# Antibody designs against integrase

The target is integrase: MLPKLAQEIRRDHGRAVADLSPQALRDEVARSHDHAAYALKITYLPTLVAWIKADVAWARGLRSNPTADLWIRRSTTPSLTAADLLAPLGR

The starting antibody Fv, numbered sequentially along its heavy (H:) and light (L:) chains: VH: EVQLVQSGAEVKKPGSSVKVSCKASGGTFSDHAYSWVRQAPGQGLEWMGGILAGLGYTNYAQKFQGRVTITADESTSTAYMELSSLRSEDTAVYYCARRAGVLLYYFDSWGQGTLVTVSS VL: NFMLTQPHSVSESPGKTVTISCTRSSGSIGRLTVYWYQQRPGSAPTTVIYRNDERPSGVPDRFSGSIDSSSNSASLTISGLKTEDEADYYCQSGDISTDLIVFGGGTKLTVL

Co-folded model of the target and the binder:
């Protein structure tokens, strides 16, 4: 799944990840996944995929964003909260 | 639709402080981030900082760190900006602006602006 | 952090086309969402381009926005210039990693 996700990101967001080699992109996807799934507890797969795409590409640095961190870690529904944060961004 | 109404113009002496208010109506105050953006005469827009109204979380531009304090009062739907140790260079129009979402860096509403004049 | 750099001023004749650039100093423009505001003297800014290239309701179709990865810049293009287009124009975005807001320095458009 993660290798396919890296391929999708290169296809759909190539400008945003043009600085990353194929291996570097795969590594960033894996790091983004581990942080989102295990630290933030984003377990709903469609939201997890959307979050990783944002964090690695079109909103790079999302995992370091203090607002997102505060909002999600305080939530009893992390996946719903993450989806609500992403929805206004239009991606 | 939201309307942002700011307090009136102020004339201040160097070394003093000013506190400008921004009352929001027609929206959900606590769900939004509010920023303060200033503009000196003939100059560009300069972001000073902002607040997540419901959480009280603040973020300031480095230039204003230590001189600016931004607060929010949920009970009156009002954001405030206080700038201390005023200098003549702080003469500007101060705008409040609402962000469209907590991660959306777009300003969907602007106050009318508040002129602060710092003169001897 | 990054800066957004705009030309200080541009001028062009009525009926012609002008392009105002907005160049990102570090990092890729492709990771930003860029907004453009028009400001007339004595007034608060108003949006002319939303999300890189979308026009809000009421903005004439002669206003357009674009992103150019090769120059690492956003552009506002105004065709069929009218004297009413004379204003200051600002690009703006934010840094997702820090929550910092970044405005371009602004461009004064003169229509001669």
């Amino acid at each position: 799944m993660l290798p396919k996700l890296a391929q999708e990101i290169r296809r759909d967001h190539g400008r945003a990840v043009a600085d990353l080699s194929p291996q570097a992109l795969r590594d960033e996807v894996a790091r983004s996944h581990d942080h989102a799934a295990y630290a933030l507890k984003i377990t709903y797969l469609p939201t997890l995929v959307a979050w990783i795409k944002a964090d690695v590409a079109w909103a790079r640095g999302l995992r370091s964003n203090p607002t997102a961190d505060l909002w999600i870690r305080r939530s009893t529904t992390p996946s719903l909260t993450a989806a609500d944060l992403l929805a206004p961004l239009g991606r | 639709e939201v309307q942002l109404v700011q307090s009136g113009a102020e004339v201040k002496k160097p070394g003093s402080s000013v506190k400008v208010s921004c009352k929001a109506s027609g929206g959900t105050f606590s769900d939004h981030a509010y920023s303060w953006v200033r503009q000196a005469p003939g100059q560009g827009l300069e972001w000073m900082g902002g607040i997540l109204a419901g959480l009280g979380y603040t973020n300031y531009a480095q230039k204003f760190q230590g001189r600016v304090t931004i607060t929010a009062d949920e009970s009156t739907s009002t954001a405030y900006m206080e700038l201390s140790s005023l200098r003549s260079e702080d003469t500007a129009v101060y705008y409040c602006a609402r962000r469209a979402g907590v991660l959306l860096y777009y300003f969907d509403s602007w106050g009318q602006g508040t002129l602060v004049t710092v003169s001897s | 952090n990054f800066m957004l750099t705009q030309p200080h001023s541009v001028s062009e004749s009525p009926g012609k086309t002008v392009t105002i650039s907005c160049t990102r100093s570090s990092g890729s423009i492709g990771r930003l969402t860029v907004y453009w505001y028009q400001q007339r003297p004595g007034s608060a800014p108003t949006t002319v381009i939303y999300r890189n290239d979308e026009r809000p309701s009421g903005v004439p179709d002669r206003f357009s926005g674009s992103i150019d990865s090769s120059s690492n810049s956003a552009s506002l293009t105004i065709s069929g210039l009218k004297t009413e287009d004379e204003a200051d124009y600002y690009c703006q975005s934010g840094d997702i990693s820090t929550d910092l807001i970044v405005f371009g320095g602004g461009t004064k458009l003169t229509v001669l």

All structures and outcomes here come from computation, and none has been measured in an experiment.

## Design 1: H:Leu55Ser

Swapping H:Leu55 for serine leaves predicted affinity about the same. This CDR-H2 leucine rests against the target's Leu70 and Trp71 (target residues carry no prefix), while serine finds no lasting partner. The hydrophobic contact therefore seems to be worth little. The starting antibody remains the template, the best design so far.

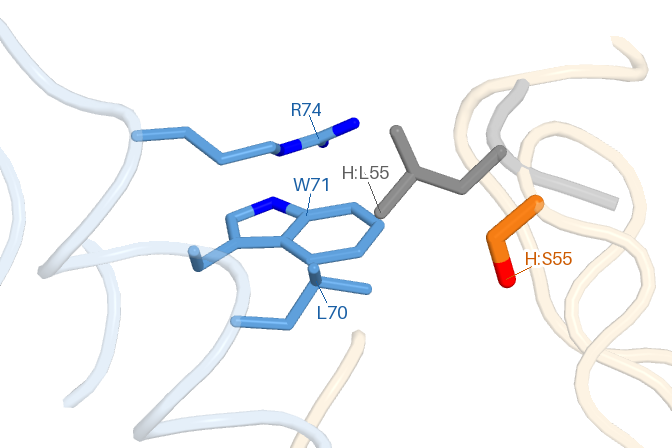
H:Leu55Ser beside Leu70, Trp71 and Arg74, with the old side chain gray, the new one orange and target residues blue. The close-ups each come from a single predicted structure, whose polar contacts are dashed; some don't hold up in repeat predictions, and the text doesn't count them.

## Design 2: L:Ile96Gln

With L:Ile96Gln, predicted affinity decreases sharply. The CDR-L3 isoleucine lies against Arg60, Gly61 and Leu62, and its backbone hydrogen-bonds to Asn65. The glutamine variant cannot be placed reliably on the target. A flexible polar side chain may be a poor substitute for a branched, nonpolar one that seats the loop.

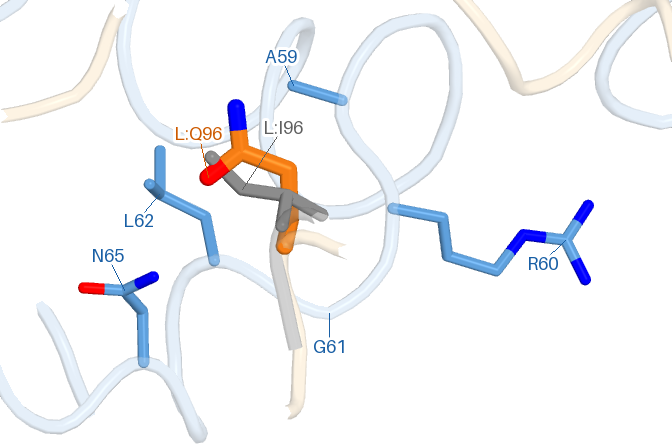
L:Ile96Gln with target residues Ala59 to Leu62 and Asn65.

## Design 3: L:Asp99Leu

L:Asp99Leu brings a large decrease in predicted affinity. The aspartate, also in CDR-L3, hydrogen-bonds to Asn65 and Thr67. Leucine is similar in shape, but its side chain cannot make these bonds, which plausibly explains why no dependable binding arrangement emerges.

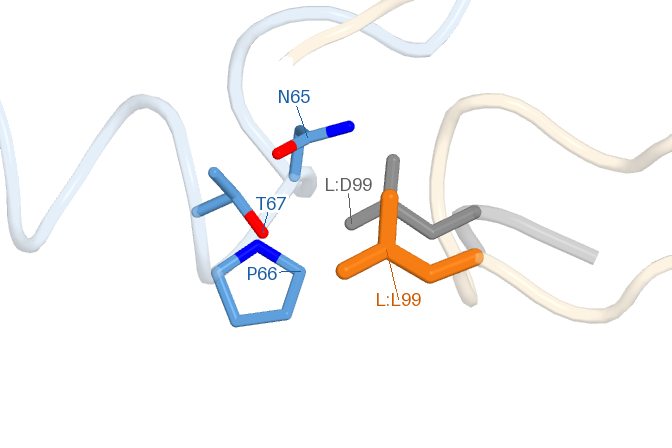
L:Asp99Leu beside target Asn65, Pro66 and Thr67.

## Design 4: H:Tyr105Asn

Predicted affinity decreases steeply with H:Tyr105Asn. Tyrosine reaches from CDR-H3 to hydrogen-bond with Asn65, whereas the variant's position on the target is uncertain. Asparagine can form hydrogen bonds too, but it is probably too short to span the same gap or fill the ring's space.

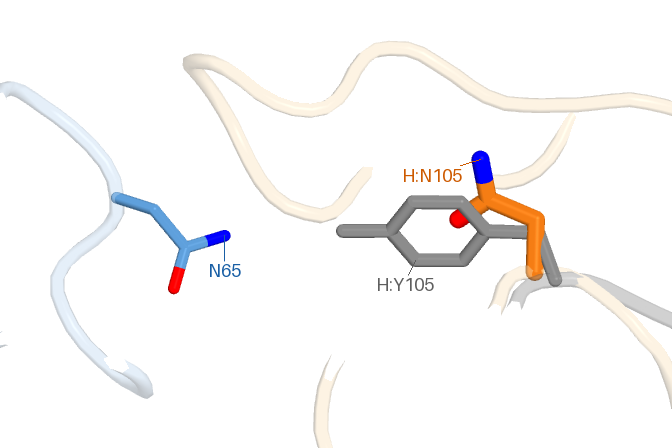
H:Tyr105Asn and target Asn65.

## Design 5: H:Leu55Tyr + H:Leu103Ser

Together, H:Leu55Tyr + H:Leu103Ser greatly decrease predicted affinity. In the template, H:Leu55 meets Leu70 and Trp71, and H:Leu103 in CDR-H3 nestles against Leu85 and Leu89. The variant yields no trustworthy complex. Serine may leave a hydrophobic patch uncovered, or tyrosine may crowd its neighbours, but the two effects cannot be separated.

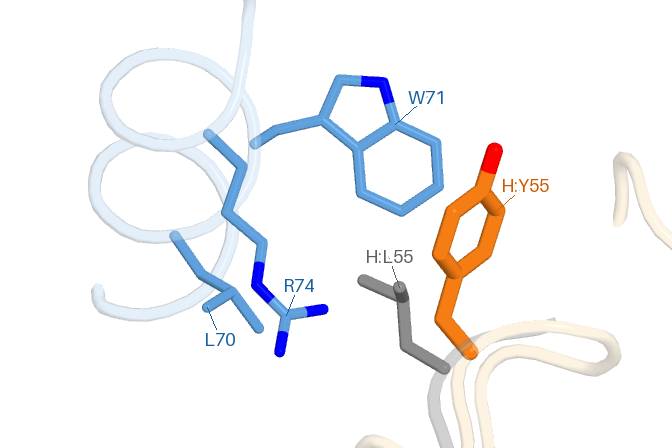
H:Leu55Tyr, overlaid on the template's pose, near target Leu70, Trp71 and Arg74.

## Design 6: H:Leu55Asp

H:Leu55Asp increases predicted affinity. In place of leucine's nonpolar contacts with Leu70 and Trp71, aspartate forms a hydrogen bond to Trp71 and a salt bridge with Arg74. H:Val102 also gains contact with Trp71. Since serine made little difference here, the benefit likely comes from pairing a negative charge with the arginine, beyond simply becoming polar. This design becomes the template.

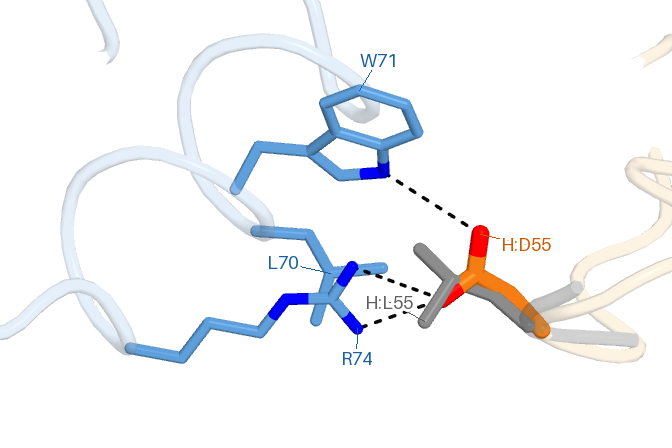
H:Leu55Asp with target Leu70, Trp71 and Arg74.

## Design 7: H:Val102Pro + L:Arg31Gly

Predicted affinity increases with H:Val102Pro + L:Arg31Gly. In CDR-H3, valine lies against Thr67 and Trp71, while proline meets Trp71 and Leu85 and may stiffen the loop. In CDR-L1, arginine forms a salt bridge with Asp19 but also presses against the like-charged Arg60. Glycine gives up both, only grazing Ala57, Trp58 and Ala59.

Elsewhere, H:Leu52 gains contact with Trp71 and H:Leu103 with Ala68, while H:Asp55 loses its hydrogen bond to Trp71. Neither swap can take sole credit, and both enter the template.

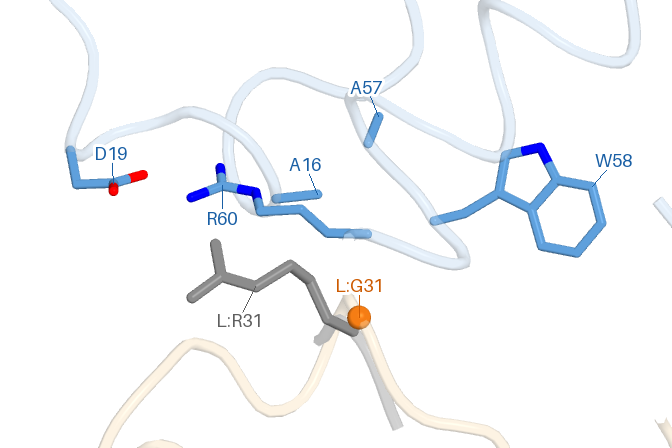
L:Arg31Gly among target Asp19, Ala57, Trp58 and Arg60.

## Design 8: L:Asp99Asn

On swapping L:Asp99 for asparagine, predicted affinity decreases. The amide retains hydrogen bonds to Asn65 and Thr67 but lacks the one that aspartate makes to the Thr67 backbone in this template. H:Leu52 slips off Trp71 and H:Leu103 off Thr67, although H:Asp55 regains its Trp71 bond. The site seems to prefer a carboxylate, in which both oxygens accept hydrogen bonds.

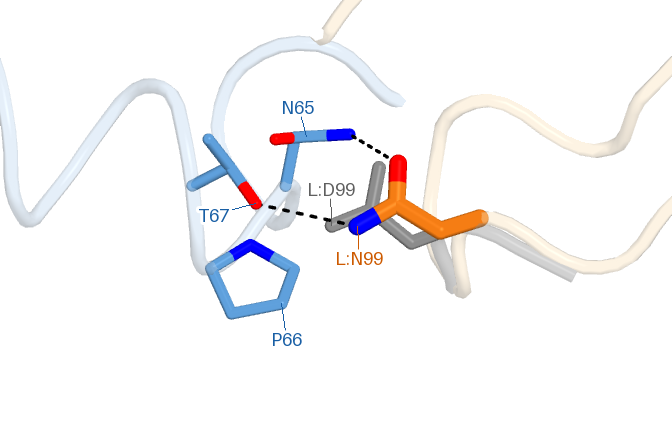
L:Asp99Asn next to target Asn65, Pro66 and Thr67.

## Design 9: L:Thr33Ile + L:Asp99Asn

The pair L:Thr33Ile + L:Asp99Asn decreases predicted affinity sharply. The contact changes of design 8 recur, and position L:33 in CDR-L1 trades a faint contact with Arg91 for an equally faint one with Leu89. The loss exceeds that from asparagine alone, suggesting that isoleucine adds a cost, though the contacts do not show why.

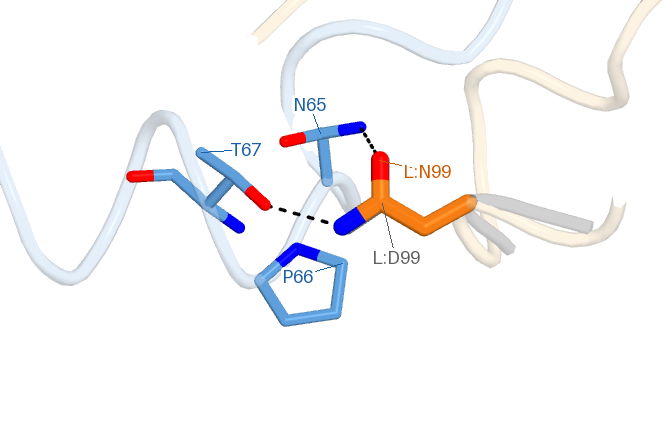
The L:Asp99Asn swap with target residues Asn65 to Thr67.

## Design 10: L:Asp99Tyr

A large decrease in predicted affinity follows L:Asp99Tyr. Aspartate's hydrogen bonds tie the template to Asn65 and Thr67, whereas the tyrosine variant has no convincing placement. The ring may be too bulky for this site, and, like leucine and asparagine, it lacks the negative charge.

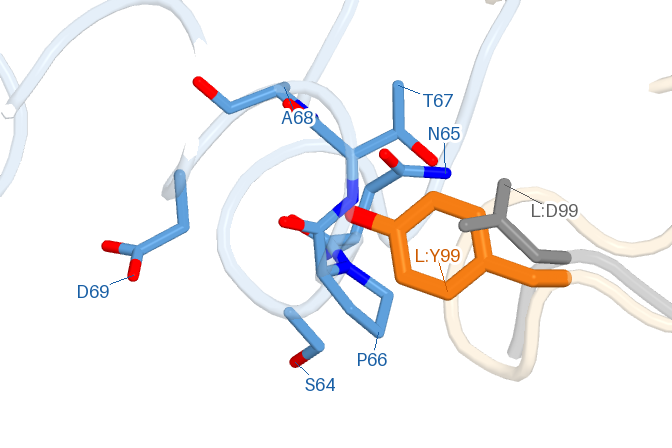
L:Asp99Tyr, overlaid on the template's pose, with target residues Ser64 to Asp69.

## Design 11: L:Gly30Phe + L:Leu100Tyr

With L:Gly30Phe + L:Leu100Tyr, predicted affinity increases. Glycine in CDR-L1 only skims Ala16, Trp58 and Arg91, while phenylalanine lays its ring against Arg15 and Ala16 on a target helix. Neither residue at L:100 in CDR-L3 engages the target consistently.

H:Asp55 recovers its Trp71 bond and L:Asp99 gains contact with Pro66, while H:Leu52 leaves Trp71 and H:Leu103 leaves Ala68. The surface covered by phenylalanine is the most visible explanation, but tyrosine could contribute indirectly. Both swaps join the template.

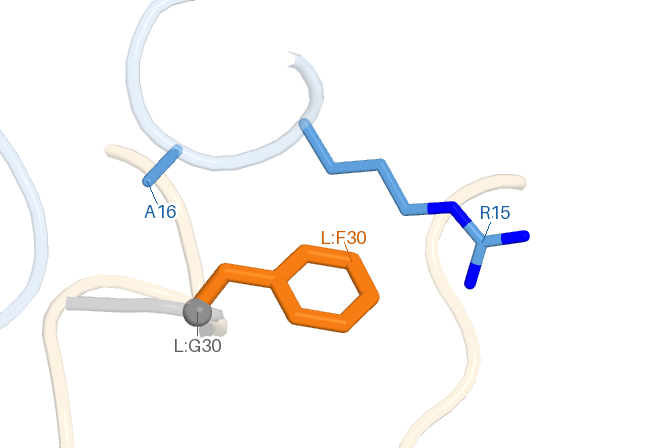
L:Gly30Phe beside target Arg15 and Ala16.

## Design 12: H:Tyr105Phe + L:Thr33Ile

H:Tyr105Phe + L:Thr33Ile decreases predicted affinity. Without the hydroxyl, H:Phe105 loses the hydrogen bond to Asn65 and has no lasting target contact. L:Ile33 settles against Leu89, where threonine only brushed Arg91. The missing bond is a plausible cause, but isoleucine also appeared costly in design 9, so either swap may be responsible.

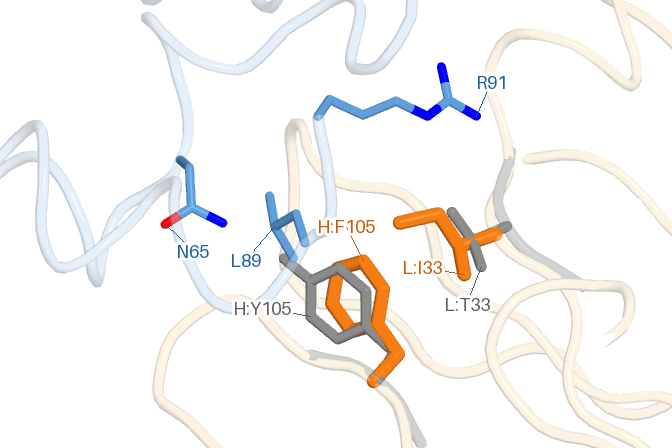
H:Tyr105Phe + L:Thr33Ile with target Asn65, Leu89 and Arg91.

## Design 13: H:Asp55Leu + L:Asp99Asn

Predicted affinity decreases greatly under H:Asp55Leu + L:Asp99Asn. Leucine touches Leu70, Trp71 and Arg74 but forfeits the hydrogen bond and salt bridge. Asparagine still bonds to Asn65 and Thr67, yet loses contact with Pro66. H:Leu52 returns to Trp71 and H:Leu103 to Ala68, apparently too little to make up for removing both carboxylates.

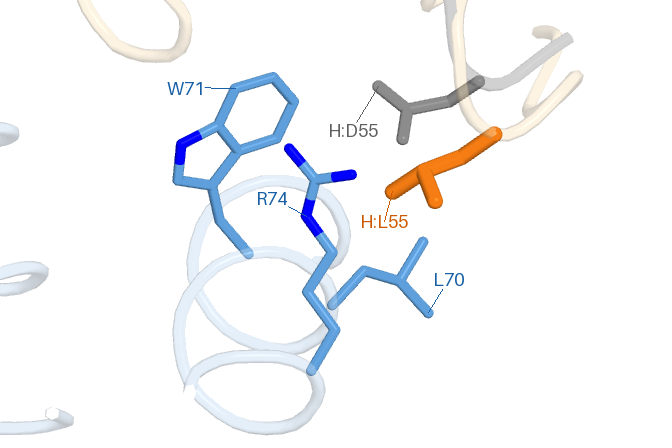
H:Asp55Leu near target Leu70, Trp71 and Arg74.

## Design 14: H:Thr28Ser + L:Gly31Arg

After H:Thr28Ser + L:Gly31Arg, predicted affinity is essentially unchanged. Position H:28 in CDR-H1 has no regular target partner with either residue. The restored arginine bonds to the Ala16 backbone and pairs with Asp19, but again sits against Arg60. H:Leu104 loses contact with Pro88, as does L:Asp99 with Pro66.

These gains and costs may cancel, which hints, without isolating it, that proline mattered more than glycine in design 7. The template stays as it is.

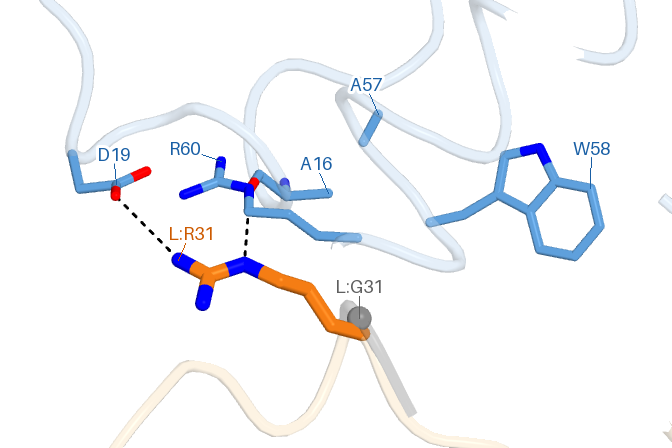
L:Gly31Arg among target Ala16, Asp19, Trp58 and Arg60.

## Design 15: H:Asp55Leu

On its own, H:Asp55Leu decreases predicted affinity. Leucine still lies against Trp71 and Arg74 but cannot make aspartate's polar bonds to them. Elsewhere, L:Thr33 gains a hydrogen bond to Arg91 and L:Asp99 loses touch with Pro66. This reversal supports the charge-pairing interpretation of design 6, and its smaller loss suggests that L:Asp99Asn added to the drop in design 13.

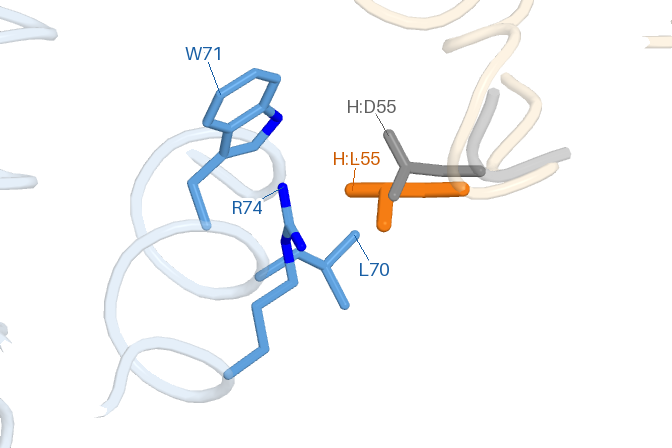
H:Asp55Leu alongside target Leu70, Trp71 and Arg74.

## Design 16: H:Gly54Ala + H:Asp55Leu

The combination H:Gly54Ala + H:Asp55Leu gives a decrease in predicted affinity. Alanine just reaches Trp71, where glycine had no stable contact, and leucine covers Leu70, Trp71 and Arg74. New contacts also join H:Tyr57 to Leu70, H:Leu103 to Ala68 and L:Ile96 to Arg60. Even this broader packing does not appear to replace aspartate's salt bridge and hydrogen bond.

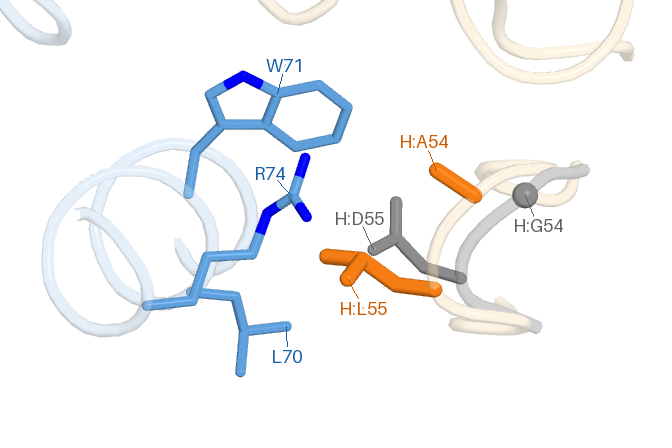
H:Gly54Ala + H:Asp55Leu with target Leu70, Trp71 and Arg74.

## Design 17: H:Ala100Pro + L:Gly31Ile

Predicted affinity holds roughly steady with H:Ala100Pro + L:Gly31Ile. Neither alanine nor proline at H:100 in CDR-H3 keeps contact with the target. Isoleucine rests against Ala16 and Trp58, replacing glycine's glancing contacts along Ala57 to Arg60, while L:Asp99 parts from Pro66. Filling the space at L:31 offers no evident benefit in this pairing, and the template is retained.

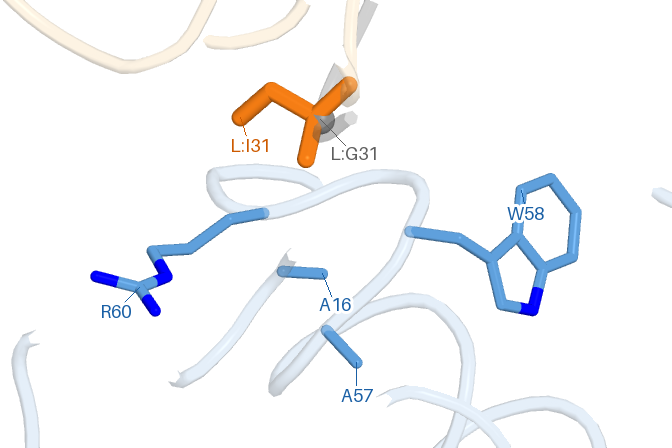
L:Gly31Ile among target Ala16, Ala57, Trp58 and Arg60.

## Design 18: L:Ser28Trp + L:Ile96Leu

With L:Ser28Trp + L:Ile96Leu, predicted affinity decreases. Tryptophan in CDR-L1 preserves the hydrogen bond to the Arg15 backbone and adds packing against Arg15 and Ala16. Leucine retains isoleucine's contacts with Ala59 and Gly61 and its backbone bond to Asn65, but no longer reaches Leu62. Its different branching may fit less well, although a cost from the bulky tryptophan cannot be excluded.

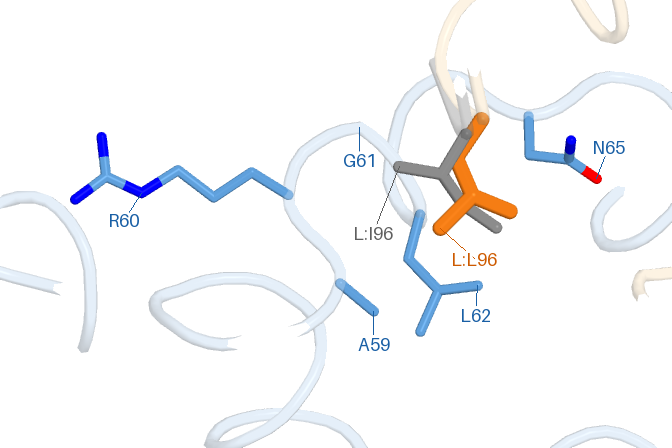
L:Ile96Leu with target residues Ala59 to Leu62 and Asn65.

## What the predictions favor

Design 11 is the best overall, carrying H:Leu55Asp + H:Val102Pro + L:Gly30Phe + L:Arg31Gly + L:Leu100Tyr. Its predicted affinity is far above that of the starting antibody, and its interface is modelled with moderate confidence.

Its sequence: VH: EVQLVQSGAEVKKPGSSVKVSCKASGGTFSDHAYSWVRQAPGQGLEWMGGILAGDGYTNYAQKFQGRVTITADESTSTAYMELSSLRSEDTAVYYCARRAGPLLYYFDSWGQGTLVTVSS VL: NFMLTQPHSVSESPGKTVTISCTRSSGSIFGLTVYWYQQRPGSAPTTVIYRNDERPSGVPDRFSGSIDSSSNSASLTISGLKTEDEADYYCQSGDISTDYIVFGGGTKLTVL

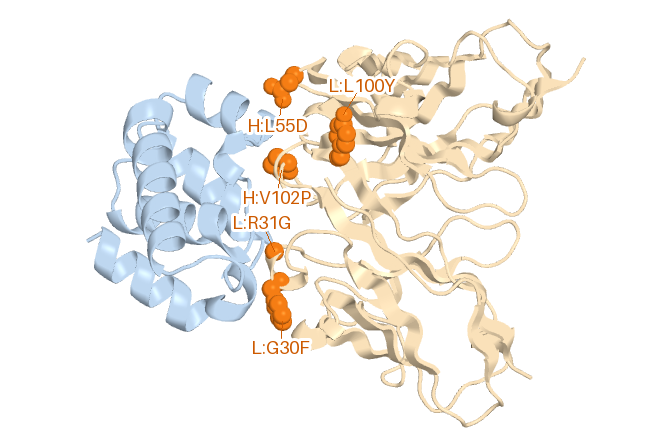
The final complex, with the target pale blue, the binder pale orange and side chains that differ from the start as orange spheres.

The predictions favor aspartate at two positions: H:55, facing Trp71 and Arg74, and L:99, facing Asn65 and Thr67. Around Asn65 they also favor tyrosine at H:105, probably for its reach and hydroxyl, and isoleucine at L:96, whose backbone bonds to Asn65 while its side chain meets Ala59, Gly61 and Leu62.

Nonpolar CDR-H3 residues, H:Pro102, H:Leu103 and H:Leu104, cover Trp71, Leu85, Pro88 and Leu89, and an aromatic ring at L:30 covers Arg15 and Ala16. Support for these choices is less direct, coming from paired swaps or modelled contacts alone. Position L:31 appears tolerant of quite different side chains.

The predictions argue against giving up either aspartate, even for extra packing at H:55 or a similar amide at L:99. They also disfavor glutamine at L:96, asparagine at H:105 and, less certainly, isoleucine at L:33.